Interface mutations in a minibinder designed against a RelE family toxin

The starting design was a 71-residue minibinder, modelled with its second and third helices lying against the strands and adjoining loops of its target, a RelE family toxin from a bacterial toxin-antitoxin system. All structures and outcomes described here were computed, and none was tested by experiment.

Target sequence: MRIIALSTLKTFWEENPEYMDAKEPTLAWYRHALAADWCAPADVKQDFRNASILKDGRAVFNIAGNKYRLVVWTNDAYRVMYIRFIGTHAQYDKIDVQTI

Starting binder sequence: SEFKKAYEELLAKFPKHEQELVQAAADENGNVNKPKLIALLEMYVRQAPKSEKELKKIAKKYIKKFKKLAQ

Folding the sequences together gives this model.
């Protein structure tokens, strides 16, 4: 997948050291997603069974168990993924996951 | 070309992450996949939040321009 952007992820823990334990699990996700050839939501669920598949190509991933949430939208036909949000479970509860 | 000129104009108007989205439609040699560019911009317009409405307006303008130039 083409992922926009790694800097969004890095900023999360680099600007907030209390989130440093997100770094390695998020980078593990990122490396997997880069190598993945996800053509449909089912391919995502095969690799990440705890992922939530949302409307309009959006998905939510759990990072470090239930501690962090990662929100993306994807264009499966062109293998492009745009990172919209990364945050704690509490921060995620405050966003609109369909419009962020 | 007119298409490439419009592509560079759009890049200059977008902030970094939206530039990366536009650049995802180009290969390592800088050749732009025109259907891919249009599809990614259309998805951006549909998916981006209300707070990015000015960027969405720019994207809509260039989608129309690219469709004409791509024939």
């Amino acid at each position: 997948m083409r992922i926009i952007a790694l800097s969004t992820l890095k900023t999360f823990w680099e600007e907030n050291p209390e989130y440093m334990d997100a770094k390695e699990p998020t980078l593990a996700w990122y490396r997997h997603a880069l190598a993945a050839d996800w053509c449909a939501p089912a391919d995502v669920k095969q690799d990440f069974r705890n992922a939530s598949i949302l409307k309009d190509g959006r998905a939510v991933f759990n990072i470090a168990g239930n501690k962090y949430r990662l929100v993306v939208w994807t264009n499966d036909a062109y293998r492009v993924m745009y990172i919209r949000f990364i945050g704690t479970h509490a921060q995620y509860d405050k966003i609109d996951v369909q419009t962020i | 070309s007119e298409f490439k000129k419009a592509y560079e104009e759009l890049l200059a108007k977008f902030p970094k992450h939206e530039q990366e989205l536009v650049q995802a439609a180009a290969d390592e040699n800088g050749n732009v996949n025109k259907p891919k560019l249009i599809a990614l911009l259309e998805m951006y317009v549909r998916q981006a939040p209300k707070s990015e409405k000015e960027l969405k307006k720019i994207a809509k303008k260039y989608i129309k321009k690219f469709k004409k130039l791509a024939q």

On binder helix 2, H17 and E18 hydrogen-bonded to target S7 and Y82, respectively, while E20, L21 and A24 covered target R2, I4, W73 and Y82. Helix 3 rested on the target segment from W73 to V80, and its Q47 hydrogen-bonded to target R58 and the D56 backbone. Each mutant was built on and compared with the reference, the best design up to that point. All mutations were in the binder.

E20N/M43T changed a glutamate that lay against target I4 and a methionine that touched target W73, T74 and N75. Relative to the reference, this mutant was predicted to bind far worse. No reliable pose emerged. Threonine may be too short to replace methionine here, but the two mutations were not separated.

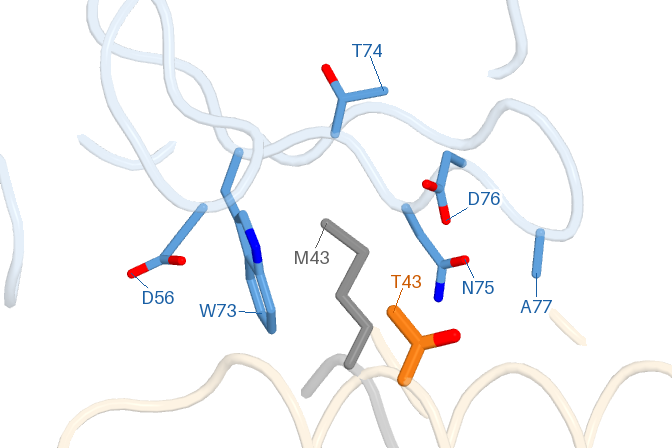
M43T near target W73, T74 and N75, with the old side chain gray, the new one orange and target residues blue. Each close-up shows one of several predicted models, with close polar atoms joined by dashes; a bond that most other predictions lack is treated as absent in the text.

H17S/L21F/R46K altered the histidine bonded to target S7, the leucine against target I4, W73 and Y82, and an arginine paired with target D56. The sequence containing these mutations was computed to bind much more loosely. It could not be placed with confidence, so the contacts offered no explanation.

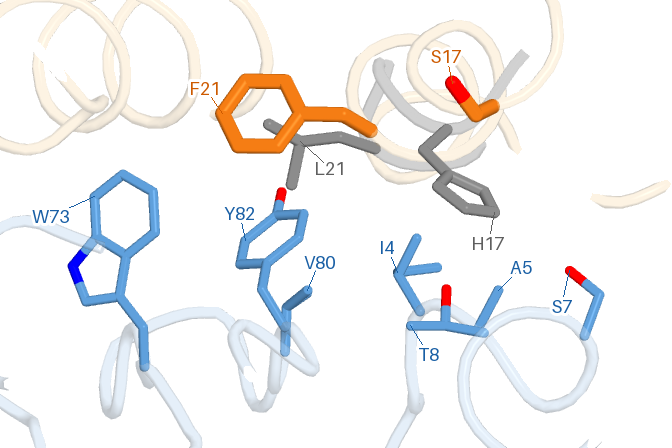
L21F and H17S near target I4, S7, W73 and Y82.

L21F alone enlarged the leucine that touched target I4, W73 and Y82. Adding it to the binder was expected to make binding weaker. The pose was again uncertain, and the ring may have fitted poorly in the starting arrangement. The milder loss suggested that H17S, R46K or both had added to the preceding penalty.

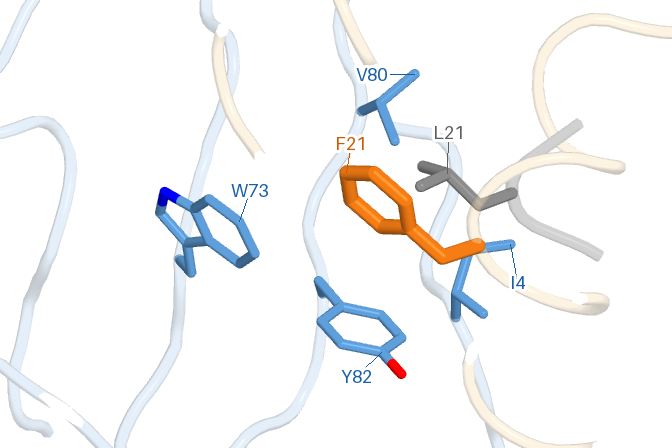
L21F beside target I4, W73, V80 and Y82.

K36Y replaced a helix 3 lysine that rested on target Y78. With this mutation, predicted binding improved, and the mutant became the reference. The pose shifted, with Y36 against target R2 and V80. Binder E18 gained a salt bridge to target R84, and binder E20 gained hydrogen bonds to target S7 and T8. Binder H17 lost its bond to target S7, while binder E20 and L21 left target I4. The gain may have come from the new packing, the rearranged polar contacts or both.

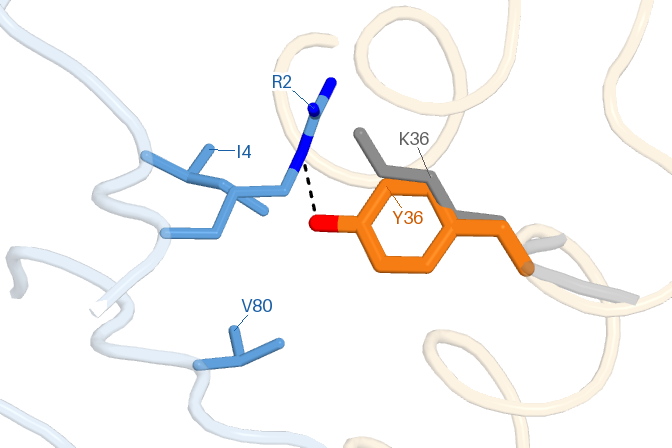
K36Y near target R2, I4 and V80, with the old binder laid onto the new pose.

A39I/Q47E/A48I changed alanines touching target Y78 and W73, respectively, and the glutamine that now bonded to target R58 and the D56 and T74 backbones. For this mutant, predicted affinity fell sharply. No dependable complex was obtained. Glutamate cannot donate hydrogen bonds as glutamine does and might be repelled by target D56, although crowding by either isoleucine was also possible.

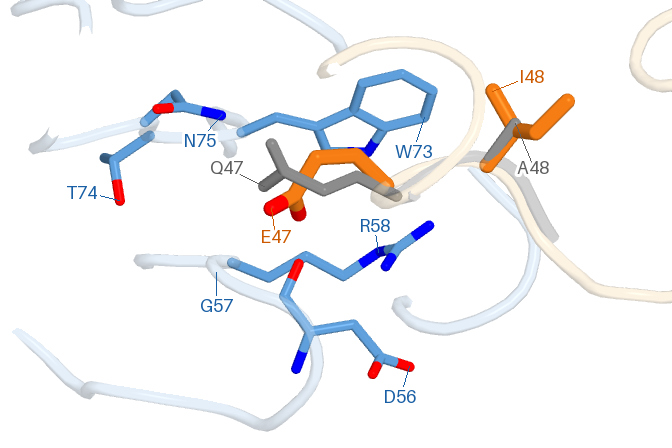
Q47E and A48I near target D56, R58, W73 and T74, with the mutant laid onto the earlier pose.

H17S/L21F/Y36L changed a histidine that now only grazed target Y82, a leucine packed against that same residue, and the tyrosine on target R2 and V80. Relative to the reference, the mutant was predicted to bind better, and all three mutations were kept. S17 remained marginal, F21 reached target I4 as well as Y82, and L36 retained contact with target R2. Binder M43 moved off target Y82 and onto W73 and T74, while binder E20 lost its bond to target T8 and met target A5. The shifted pose may have made room for phenylalanine, though this mutant alone could not assign the credit.

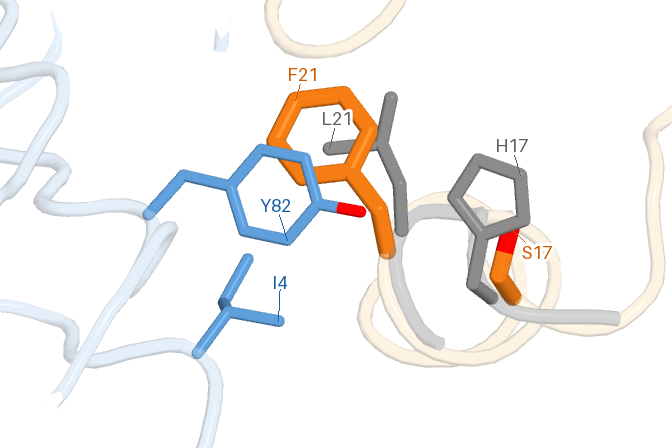
L21F and H17S beside target I4 and Y82.

M43I/Q47H replaced the methionine spread across target W73, T74, N75, Y78 and V80, and the glutamine bonded to target D56, R58, T74 and N75. The resulting sequence was modelled as binding far more loosely. Its placement was unresolved. A branched side chain and a rigid ring probably could not reproduce the reach of the flexible originals, but either might have been responsible.

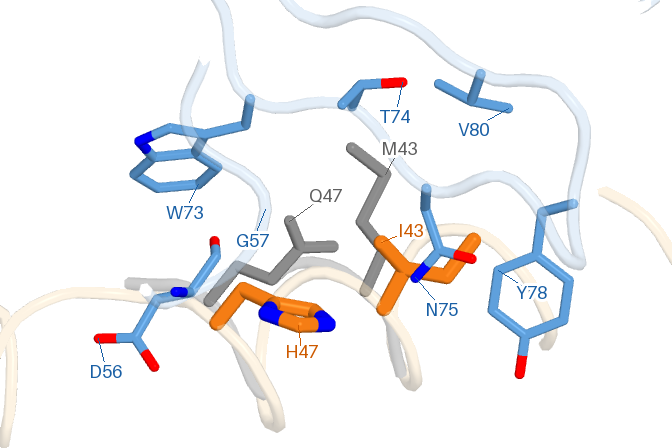
Q47H and M43I near target D56, W73, N75 and Y78, overlaid on the earlier pose.

F21R/A48S changed the ring on target I4 and Y82 and the loop alanine on target W73. Adding the pair was expected to weaken binding greatly. No trustworthy pose resulted. A charge on a largely nonpolar patch was a plausible cause, although serine may also have contributed.

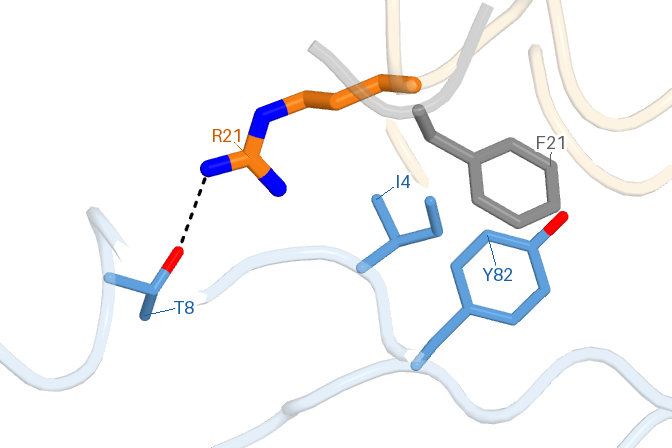
F21R near target I4, T8 and Y82.

A24E/L40F/A48L enlarged an alanine on target I4, a leucine on target I4 and V80, and the alanine on target W73. If these mutations were made, binding would probably be severely compromised. The model gave no clear arrangement, and added bulk at any of these sites may have held the surfaces apart.

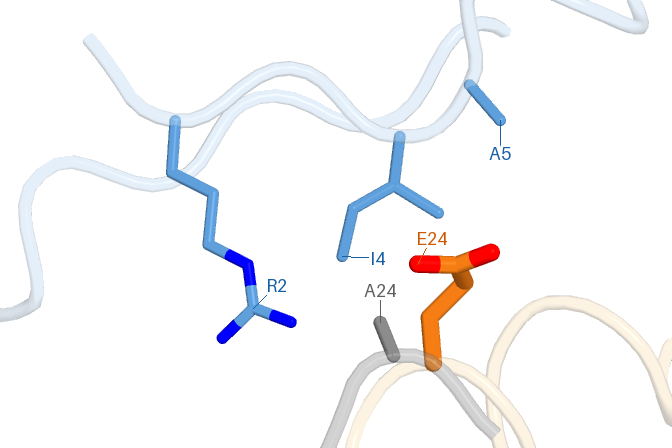
A24E near target R2, I4 and A5.

Y44F removed the hydroxyl from a helix 3 tyrosine lying against target W73. For this mutant, computed affinity fell. F44 still touched target W73, but binder Q47 lost its hydrogen bond to target N75, suggesting that the hydroxyl indirectly helped to position this region.

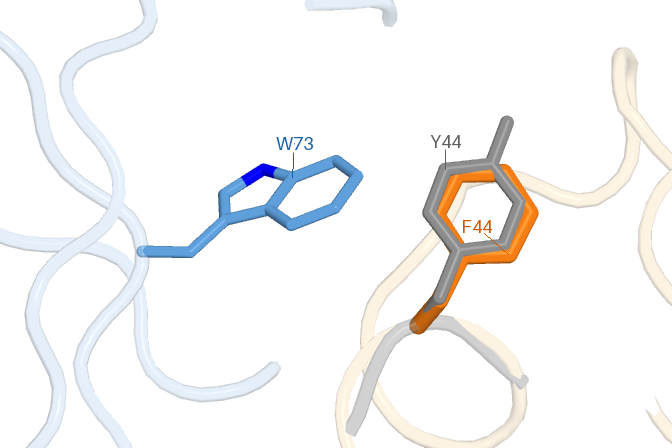
Y44F beside target W73.

A26V/R46K changed a loop alanine and a helix 3 arginine, neither of which held a steady target contact in the reference. The mutant was predicted to bind better and was carried forward. V26 made no lasting contact, and K46 only brushed target N75, so the contacts did not explain the gain.

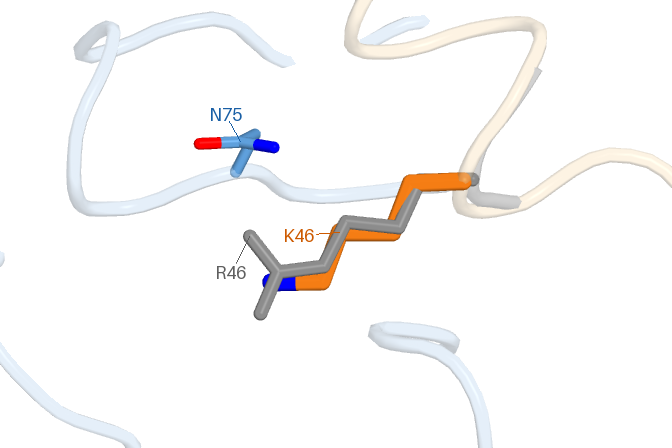
R46K near target N75.

F21I/Y44K/P49M replaced the phenylalanine on target I4 and Y82, the tyrosine on target W73, and a loop proline on target W73 and T99. This sequence was computed to bind much more loosely. Its contacts could not be established. Loss of aromatic packing or of the proline's restraint on the loop could have accounted for the result.

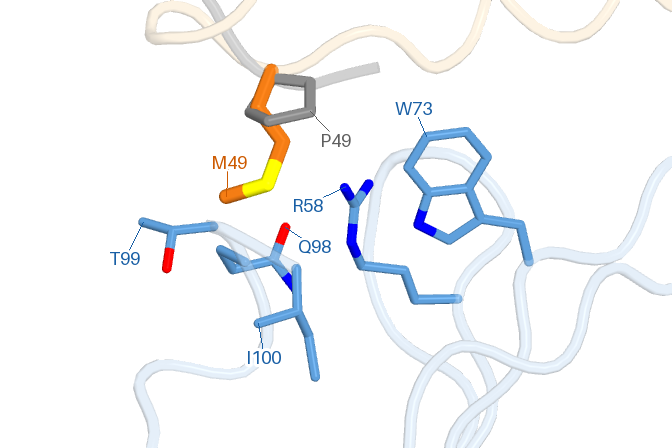
P49M near target W73, T99 and I100, overlaid on the earlier pose.

E42Y replaced a helix 3 glutamate that both lay against and hydrogen-bonded to target Y78. Adding it was predicted to make binding far weaker. Y42 kept the packing but not the hydrogen bond. Binder Q47 gained packing against target N75 but lost its backbone bond to target R58, and binder P49 left target W73. The glutamate may therefore have helped to seat the end of the helix.

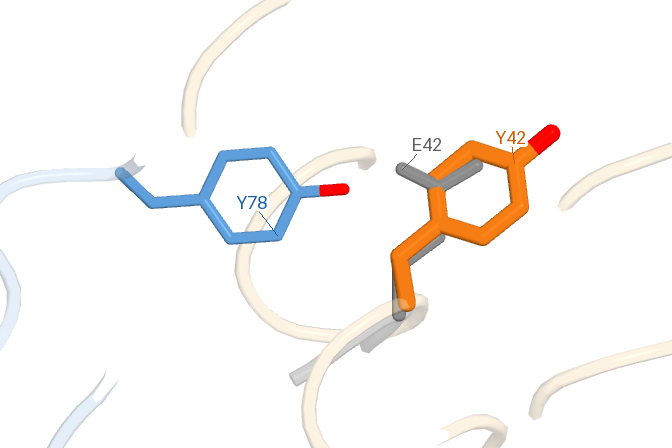
E42Y beside target Y78.

A48M lengthened the loop alanine that touched target W73. With this mutation, modelled binding was badly compromised. No convincing pose was found. This single change suggested that there was little room at position 48, consistent with the large losses in mutants carrying isoleucine, serine or leucine there.

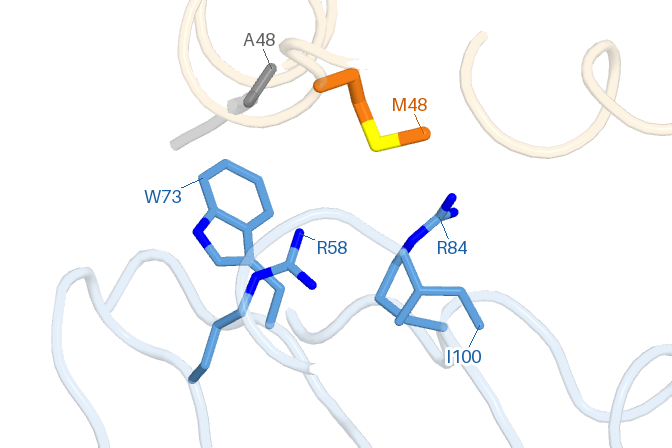
A48M near target R58, W73, R84 and I100.

F21L restored the original leucine in place of the ring on target I4 and Y82. For this mutant, predicted affinity fell. L21 touched only target Y82. Binder M43 slid from target W73 and T74 toward Y82, and binder E42 lost its packing against target Y78. Phenylalanine thus appeared to fill this site better in the shifted pose, despite being unfavorable in the starting design.

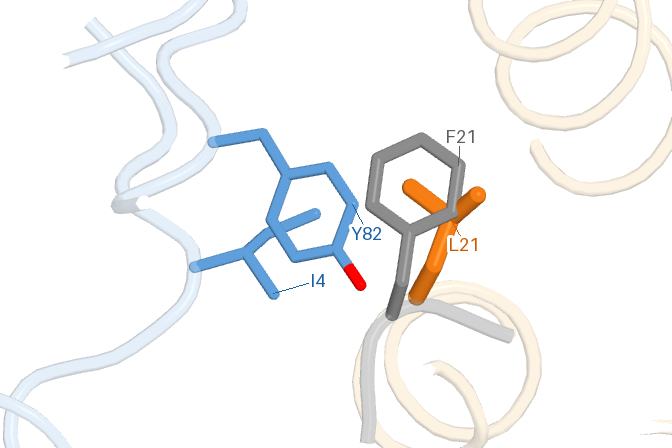
F21L beside target I4 and Y82.

E20V replaced a glutamate that, in the current reference, touched target A5 and hydrogen-bonded to target S7 and T8. The mutant was predicted to bind better and became the reference. V20 gave up those contacts and settled against target I4. Nonpolar packing plausibly outweighed hydrogen bonds that required a charged group to shed water.

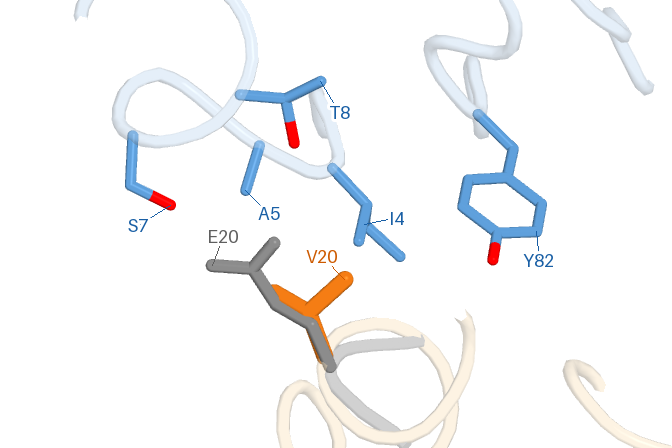
E20V near target I4, A5, S7 and T8.

E18K reversed the charge of a glutamate that hydrogen-bonded to target Y82 and formed a salt bridge with target R84. The sequence containing it was expected to bind far more loosely. No reliable pose remained, probably because lysine replaced attraction to target R84 with repulsion.

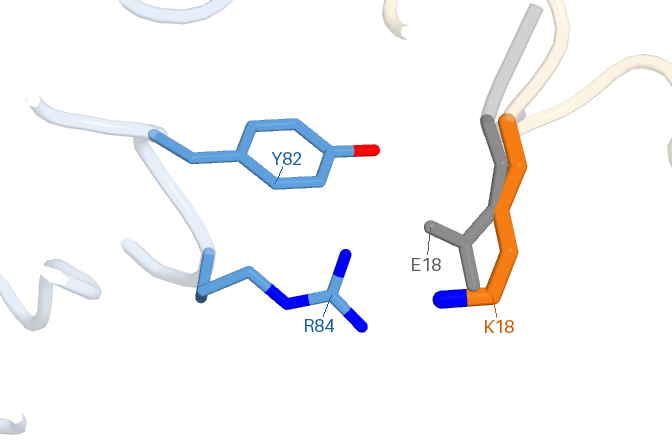
E18K near target Y82 and R84, overlaid on the earlier pose.

A12K/Q47N changed a helix 1 alanine with no stable target contact and shortened the glutamine bonded to target D56, R58, T74 and N75. Adding the pair was predicted to make binding much weaker. K12 also made no stable contact. N47 still met target D56, R58 and W73 but lost the bonds to the T74 backbone and N75, and binder M43 left target Y78. Insufficient reach of the amide was the likelier cause, although it was not isolated.

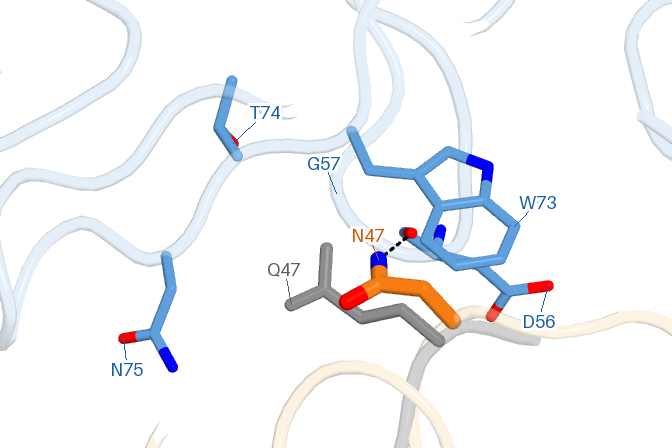
Q47N near target D56, W73, T74 and N75.

The best design overall was the one produced by E20V. It differed from the start by H17S/E20V/L21F/A26V/K36L/R46K and was predicted to bind far better, with a confidently modelled interface.

Final binder sequence: SEFKKAYEELLAKFPKSEQVFVQAAVDENGNVNKPLLIALLEMYVKQAPKSEKELKKIAKKYIKKFKKLAQ

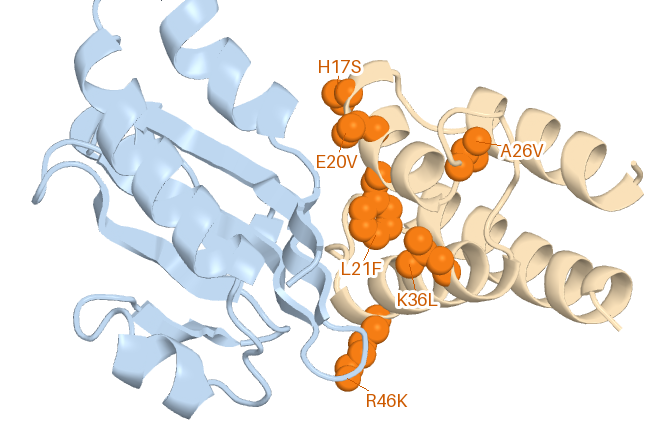
The final complex, with the target pale blue, the binder pale orange and side chains that differ from the start as orange spheres.

Overall, the predictions favored nonpolar coverage of the target's strands, flanked by well-placed polar groups. Target R2, I4, V80 and Y82 were best covered by binder V20, F21, A24, L36 and L40, with the ring at position 21 preferred only in the later background. Target W73 was best surrounded by a flexible methionine at binder position 43, tyrosine at 44, a small alanine at 48 and proline at 49. The favored polar anchors were binder E18 for target Y82 and R84, binder E42 for target Y78, and the full-length amide of binder Q47 for the target D56 and T74 backbones and N75. Support for binder positions 24, 40, 43, 47 and 49, and for leucine at 36, came only from contacts and combined mutations.

The predictions disfavored a positive charge at binder position 18, tyrosine at 42, removal of the hydroxyl at 44 and bulk at 48. Less directly, they also argued against a charge at 21, short branched residues at 43 and each tested replacement of Q47.